Biochemist: The target is a CHRD domain-containing protein from Bacteroidota: MKNADKRISREFVNTGIVLSGAQETPSVPSSAVGTMDVFYTRETRILSYNLKWSGLTGNVAAMHIHGLGPTGFIAGIVQTFSTSSIVRCPTINNTTCGSFSGTLFVDGVVVKENDLLNGFYYLNIHTAAYPGGEIRGQITFQ

The starting nanobody, numbered sequentially along its chain, is: EVQLVESGGGLVQAGGSLRLSCVASGITIGDYYMAWYRQPPGNERDWVATIDDDITDYADSVKGRFTVSRDNAKNTLYLQMNSLEPEDTATYYCWDSEELIWGQGTLVTVSS

Backbone model:
Amino acid sequence: MKNADKRISREFVNTGIVLSGAQETPSVPSSAVGTMDVFYTRETRILSYNLKWSGLTGNVAAMHIHGLGPTGFIAGIVQTFSTSSIVRCPTINNTTCGSFSGTLFVDGVVVKENDLLNGFYYLNIHTAAYPGGEIRGQITFQ
Amino acid sequence: EVQLVESGGGLVQAGGSLRLSCVASGITIGDYYMAWYRQPPGNERDWVATIDDDITDYADSVKGRFTVSRDNAKNTLYLQMNSLEPEDTATYYCWDSEELIWGQGTLVTVSS
Repeated sequence: MKNADKRISREFVNTGIVLSGAQETPSVPSSAVGTMDVFYTRETRILSYNLKWSGLTGNVAAMHIHGLGPTGFIAGIVQTFSTSSIVRCPTINNTTCGSFSGTLFVDGVVVKENDLLNGFYYLNIHTAAYPGGEIRGQITFQ
Repeated sequence: EVQLVESGGGLVQAGGSLRLSCVASGITIGDYYMAWYRQPPGNERDWVATIDDDITDYADSVKGRFTVSRDNAKNTLYLQMNSLEPEDTATYYCWDSEELIWGQGTLVTVSS
């Protein structure tokens, strides 16, 4: 029901999106967990996201947004993130925990608004142990 | 089109050295995260070494013997392998995190 009304709304939010190995394709047996908050507004066409994670098997090798990939499907890269912009957890001396914030412009060509609002993009984190991705979560809105 | 091509593999006696190259085309390798992996005959692909900017890391089994480096002018990633042991026998692959691309591999055989 709420997805059918998204064409009227101008602002879209979802908080606490879970990233996990179970959402990779095929599933990854990692105990790592991530959470992501997302914000989108039609006025600016900017998707903003805030990501936190812990328990990775090692340093982040890459972080990407992929599309078009609904749940259970693998898709190509839409956005690559610089790993130098990762903020590590300040109280834990390890490389397996951190946070990252970024934006993506919905240009109507590479990223289409309807596909974004229908949950066909996902974010994942790659590590040396899992070069195909260790944890994944779909970008969805409430 | 993005491609990674490994070379420099071959047959070498234990204790010897080899230098592997991975030449990239269609991308500029710059300072992005890249890695070497290896697949011993009949086994799964294992991580060997990582370079991210100037920071390197190595699997315990190769620390002190292998060195990863890159030459941005030649768009090439290297793996210098010293003090080779028979258990280093494998097909070696380079991996690029920017496009999630694997090379086709180069075979290294270390005889005792």

Structural biologist: All the structures and binding effects here are computed predictions, not measurements.

Biochemist: Should I expect S97→Y, in the nanobody's CDR3, to leave binding intact or change it?

Structural biologist: Expect a large change for the worse. S97 makes a backbone hydrogen bond to target H64, whereas the tyrosine variant has no reliable placement on the target. The ring may be too bulky where the chains come so close. The starting design remains our reference.

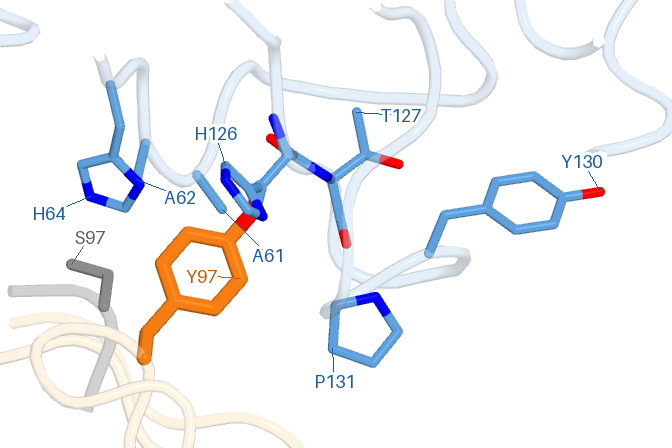
S97→Y, with the old side chain gray, the new one orange, and target residues including A61, H64 and H126 blue. Only one of the repeated predictions is pictured each time, with dashes for its possible hydrogen bonds; the text follows the consensus of the predictions, so the two can differ.

Biochemist: If a variant combined Y33→Q in CDR1 with E98→D and L100→I in CDR3, would it lose grip?

Structural biologist: Yes, its predicted grip loosens greatly. In the reference, Y33 rests on target A61, L100 nestles against target H64, I77 and H126, and E98 only grazes the surface. The variant finds no convincing bound arrangement, and I can't single out one change as the cause.

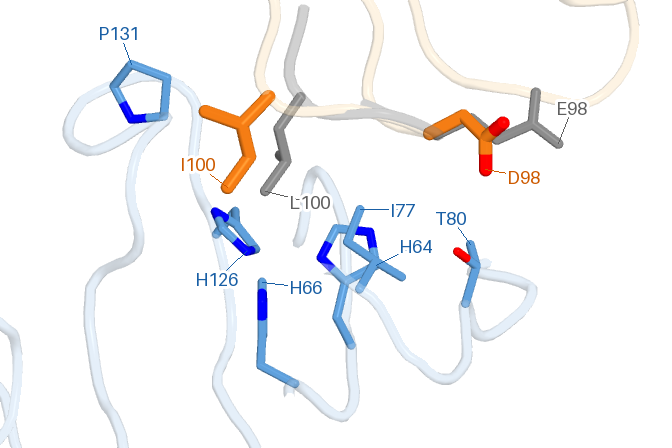
L100→I and E98→D, overlaid on the reference pose near target H64, I77, T80 and H126.

Biochemist: Do Y33→F, S97→R and L100→F together strengthen or weaken the complex?

Structural biologist: They weaken the modelled complex severely, leaving its geometry uncertain. S97 and L100 both meet target H64, so enlarging both could crowd that patch, though the three effects can't be separated.

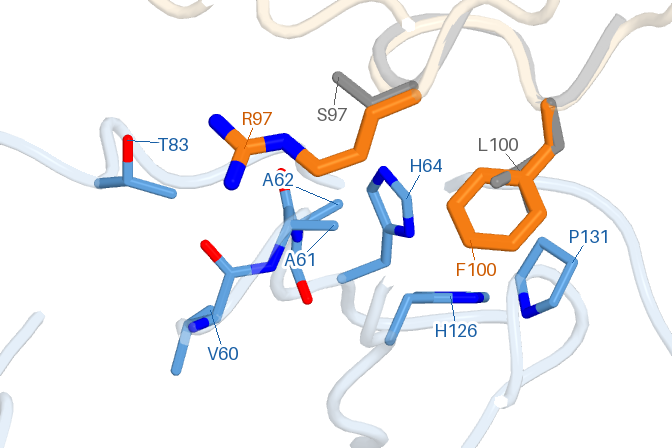
L100→F and S97→R, overlaid on the reference pose near target A61, H64 and H126.

Biochemist: Does combining Y33→F, S97→A and E99→D reduce binding?

Structural biologist: No, predicted binding increases greatly. F33 keeps the contact with target A61 and adds target A128. A97 also settles against A61, and the backbone hydrogen bond to target H64 now comes from binder E98. D99, like the glutamate before it, only brushes target I77. Shedding two hydroxyls plausibly suits these nonpolar alanines, but no change is isolated. All three carry forward into the new reference.

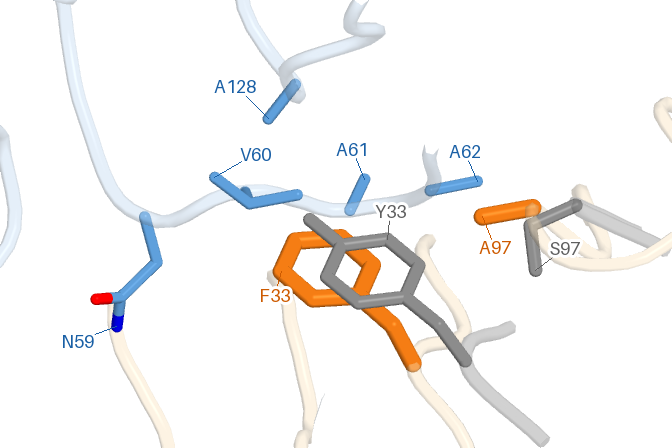
Y33→F and S97→A beside target V60, A61 and A128.

Biochemist: True or false: compared with that reference, L100→D changes binding very little.

Structural biologist: False; predicted binding deteriorates. Leucine fits against target H64, I77 and H126, while aspartate only skims target H64, I77 and P131. A short, charged side chain probably cannot replace that hydrophobic packing. Leucine stays.

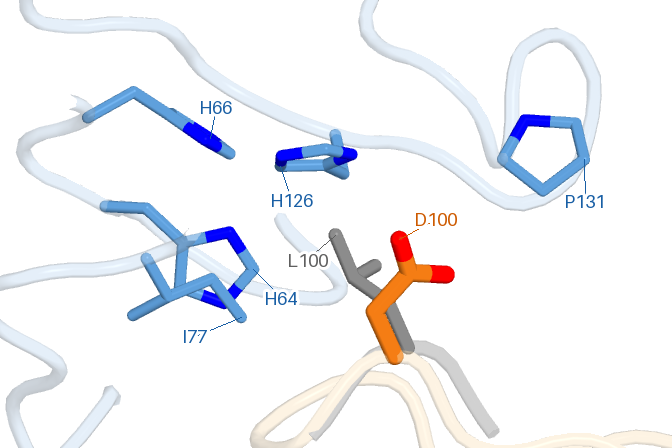
L100→D among target H64, I77, H126 and P131.

Biochemist: Does the L100→R variant retain less affinity than the reference?

Structural biologist: Yes, far less is predicted, and no dependable binding mode emerges. Arginine is long and charged, which likely suits it poorly to leucine's place against the target's two histidines and isoleucine.

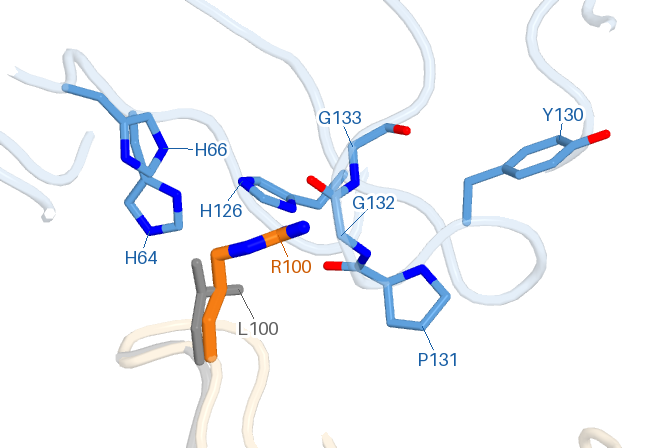
L100→R, overlaid on the reference pose near target H64, H126 and P131.

Biochemist: Should I expect G30→S, in CDR1, to alter binding or leave it intact?

Structural biologist: Expect it to stay about the same. Neither residue touches the target consistently, so the added hydroxyl has no evident partner there. The reference keeps glycine.

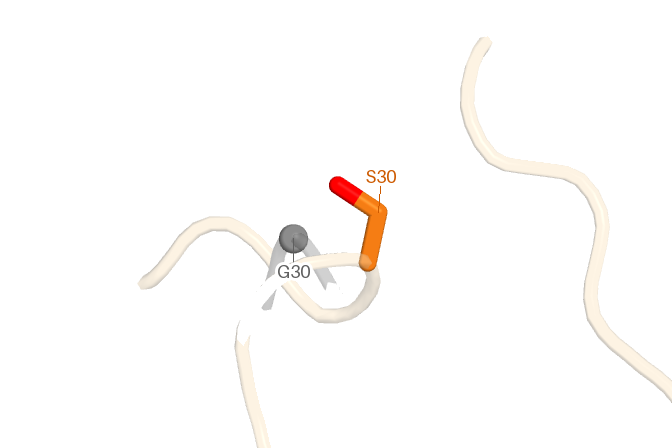
G30→S, with no target residue close enough to be drawn.

Biochemist: Would a variant with A97→V, E98→S and D99→P lose grip?

Structural biologist: Yes, its modelled grip loosens sharply, with no clear way of docking. In the reference, this stretch holds target A61 through A97, and target H64 and T80 through E98. Valine's branching or proline's backbone constraint could distort the loop, but their effects are mixed with serine's.

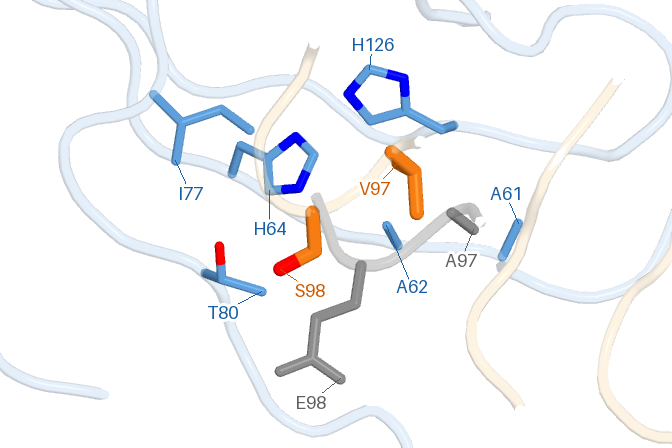
A97→V and E98→S near target A61, H64 and T80.

Biochemist: Does A97→Y alone strengthen or weaken the complex?

Structural biologist: It weakens the predicted complex greatly. Alanine's methyl group sits against target A61, while tyrosine again leaves the nanobody without a trustworthy placement. Seeing that in two backgrounds suggests there is little room here.

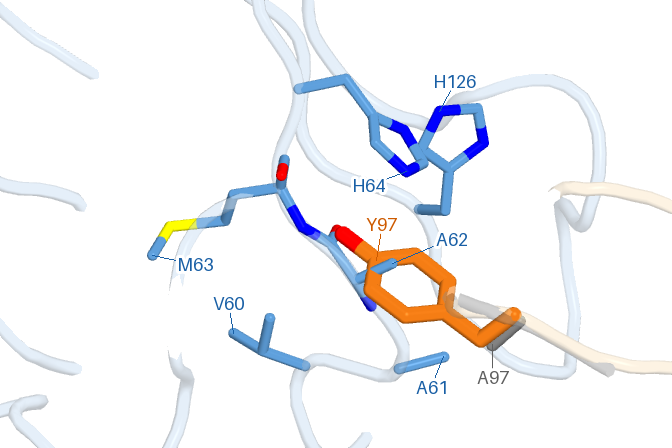
A97→Y, overlaid on the reference pose near target A61, A62 and H64.

Biochemist: Does E98→T reduce binding?

Structural biologist: No, predicted binding holds about level. Threonine gives up glutamate's packing against target T80 but keeps the hydrogen bond to target H64. That bond uses the binder's backbone, which may explain the tolerance. The reference keeps E98.

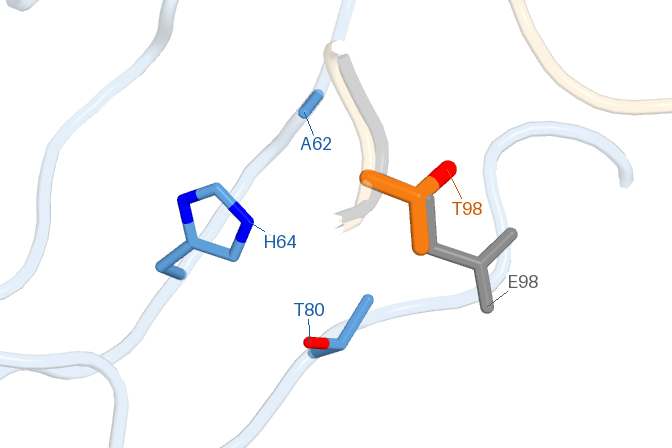
E98→T beside target A62, H64 and T80.

Biochemist: True or false: Y32→R, in CDR1, makes very little difference to binding.

Structural biologist: False; predicted binding improves. Neither tyrosine nor arginine makes a lasting target contact, but binder D52, in CDR2, gains a hydrogen bond to target N59. The benefit may be indirect, although the contacts don't show how it arises. R32 joins the reference.

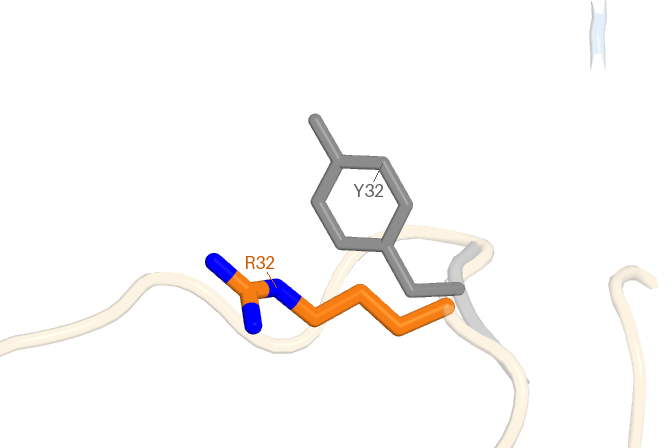
Y32→R, with no target residue near enough to be shown.

Biochemist: Does W95→R, in CDR3, leave less affinity than this new reference has?

Structural biologist: Yes, much less is expected. Tryptophan lies against target A61 and P131, and the arginine variant has no well-defined bound position. A flexible, charged chain is probably a poor substitute for a broad ring over those nonpolar residues.

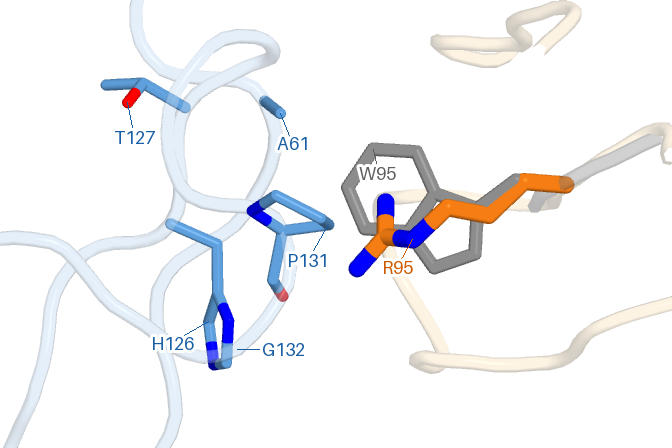
W95→R, overlaid on the reference pose near target A61, H126 and P131.

Biochemist: Should I expect L100→Y to preserve binding or change it?

Structural biologist: Expect it to become much worse. Leucine's fit against target H64, I77 and H126 gives way to an uncertain arrangement. I infer that the site doesn't readily accept a large, rigid ring.

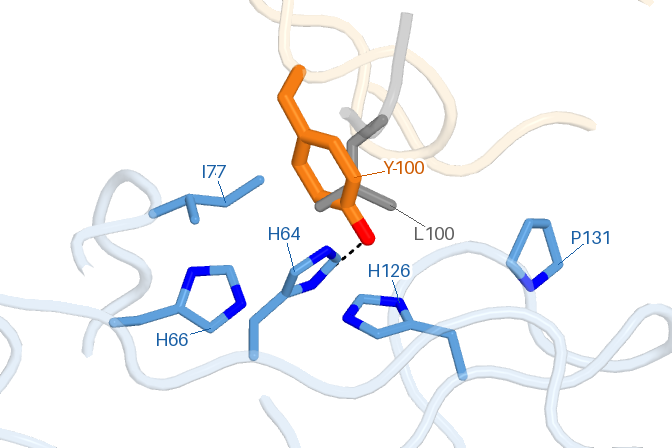
L100→Y among target H64, H66, I77 and H126.

Biochemist: If the L100→M variant were made, would it lose grip?

Structural biologist: Yes, its predicted grip loosens greatly. Yet methionine still meets target H64, I77 and H126, and binder E98 even gains a backbone hydrogen bond to target T80. The contacts don't explain this loss. Leucine stays.

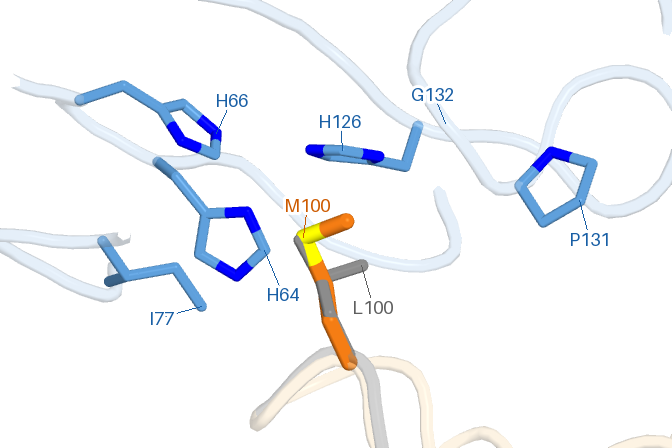
L100→M among target H64, I77 and H126.

Biochemist: Do F33→L, A97→H and the CDR2 change T50→I strengthen or weaken the complex?

Structural biologist: They weaken it severely in the prediction, and no credible docking remains. In the current reference, F33 covers target V60, A61 and A128, A97 touches that same A61, and T50 grazes A128. Losing the ring at 33 or crowding position 97 could contribute, but neither is isolated here.

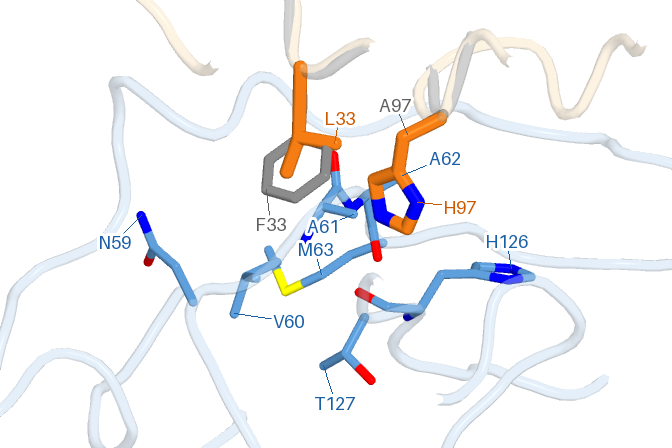
F33→L and A97→H, overlaid on the reference pose near target V60, A61 and A62.

Biochemist: Does the combination of T50→S, E98→L and L100→N reduce binding?

Structural biologist: Yes, computed binding falls steeply. S50 still skims target A128, and L98 preserves both the backbone bond to target H64 and the packing against target T80. However, N100 makes only glancing contact with target H64, I77 and P131, and binder F33 loses target V60. Losing leucine at 100 is a plausible cause, given the aspartate result, though the other changes may contribute.

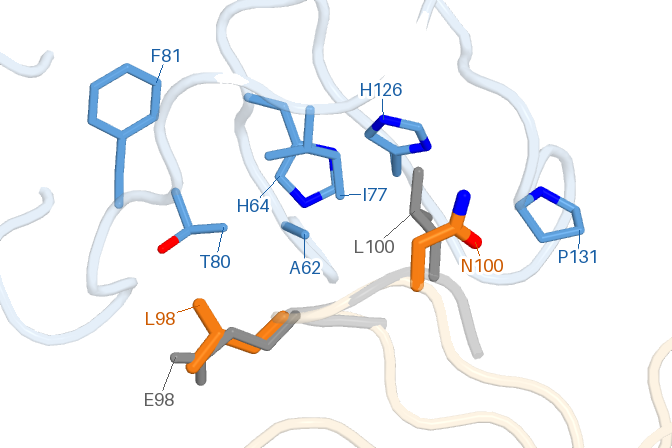
E98→L and L100→N near target H64, I77, T80 and H126.

Biochemist: True or false: T50→S, W95→F and L100→G together change binding very little.

Structural biologist: False; modelled binding deteriorates greatly, and the nanobody's placement becomes unclear. Phenylalanine offers less surface than tryptophan to target A61 and P131, and glycine has no side chain for the patch around target I77. T50 has little contact to lose. Reduced packing is the likely explanation, but I can't apportion it.

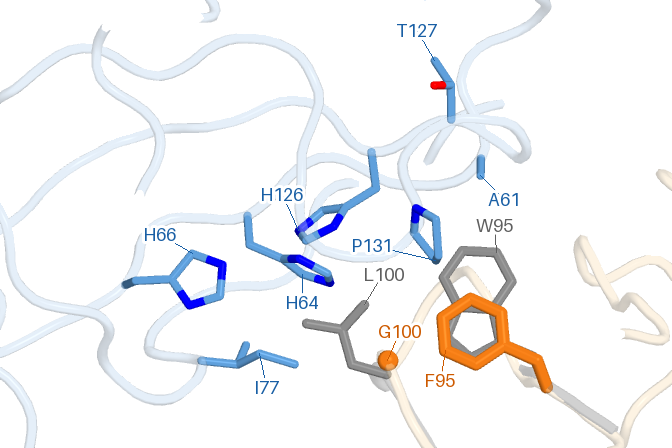
L100→G and W95→F, overlaid on the reference pose near target A61, H64, I77 and P131.

Biochemist: Does a variant with F33→I, E98→S and L100→Y retain less affinity than the reference?

Structural biologist: Yes, far less is predicted, without a settled binding mode. The changes replace the ring over target V60, A61 and A128, the glutamate against target T80 and the leucine beside target I77. L100→Y is very damaging alone and could suffice, so this round says little about the other two.

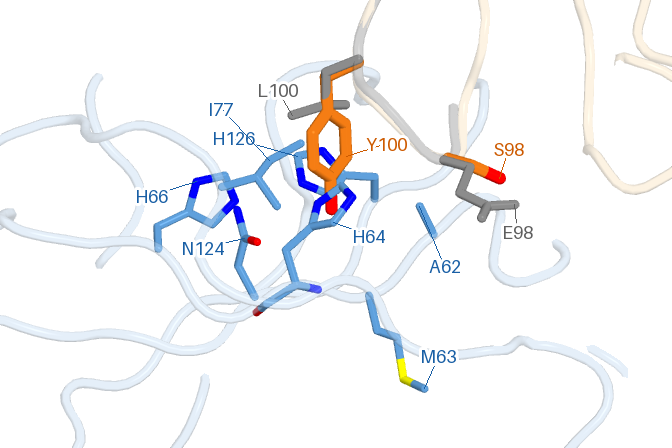
L100→Y and E98→S, overlaid on the reference pose near target H64, I77 and H126.

Biochemist: Which design comes out best overall?

Structural biologist: The one carrying Y32→R, Y33→F, S97→A and E99→D. It has a confidently modelled interface and is predicted to bind far better than the start. Its sequence is: EVQLVESGGGLVQAGGSLRLSCVASGITIGDRFMAWYRQPPGNERDWVATIDDDITDYADSVKGRFTVSRDNAKNTLYLQMNSLEPEDTATYYCWDAEDLIWGQGTLVTVSS

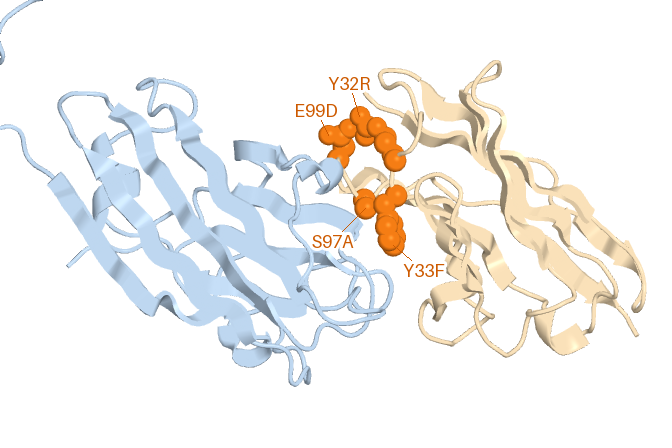
The whole final complex, with the target pale blue, the binder pale orange and side chains that differ from the start as orange spheres.

Biochemist: What does this target want from a binder?

Structural biologist: The predictions favor aromatic side chains over the target's nonpolar V60, A61, A128 and P131. Binder F33 and W95 supply them, together with the unvaried framework residues Y37, W47 and W102. Hydrogen bonds supplement that packing, from binder Y37 to the backbone of target A128, from binder D52 to target N59, and from the binder's backbone at 98 to target H64.

In CDR3, they favor a small residue at 97, with alanine in the best design, and specifically leucine at 100, where even methionine fares much worse. Arginine at binder position 32 appears to help indirectly, while serine at 30 and threonine at 98 are tolerated. They argue against bulk at 97, arginine in place of W95, and charged or aromatic replacements for L100.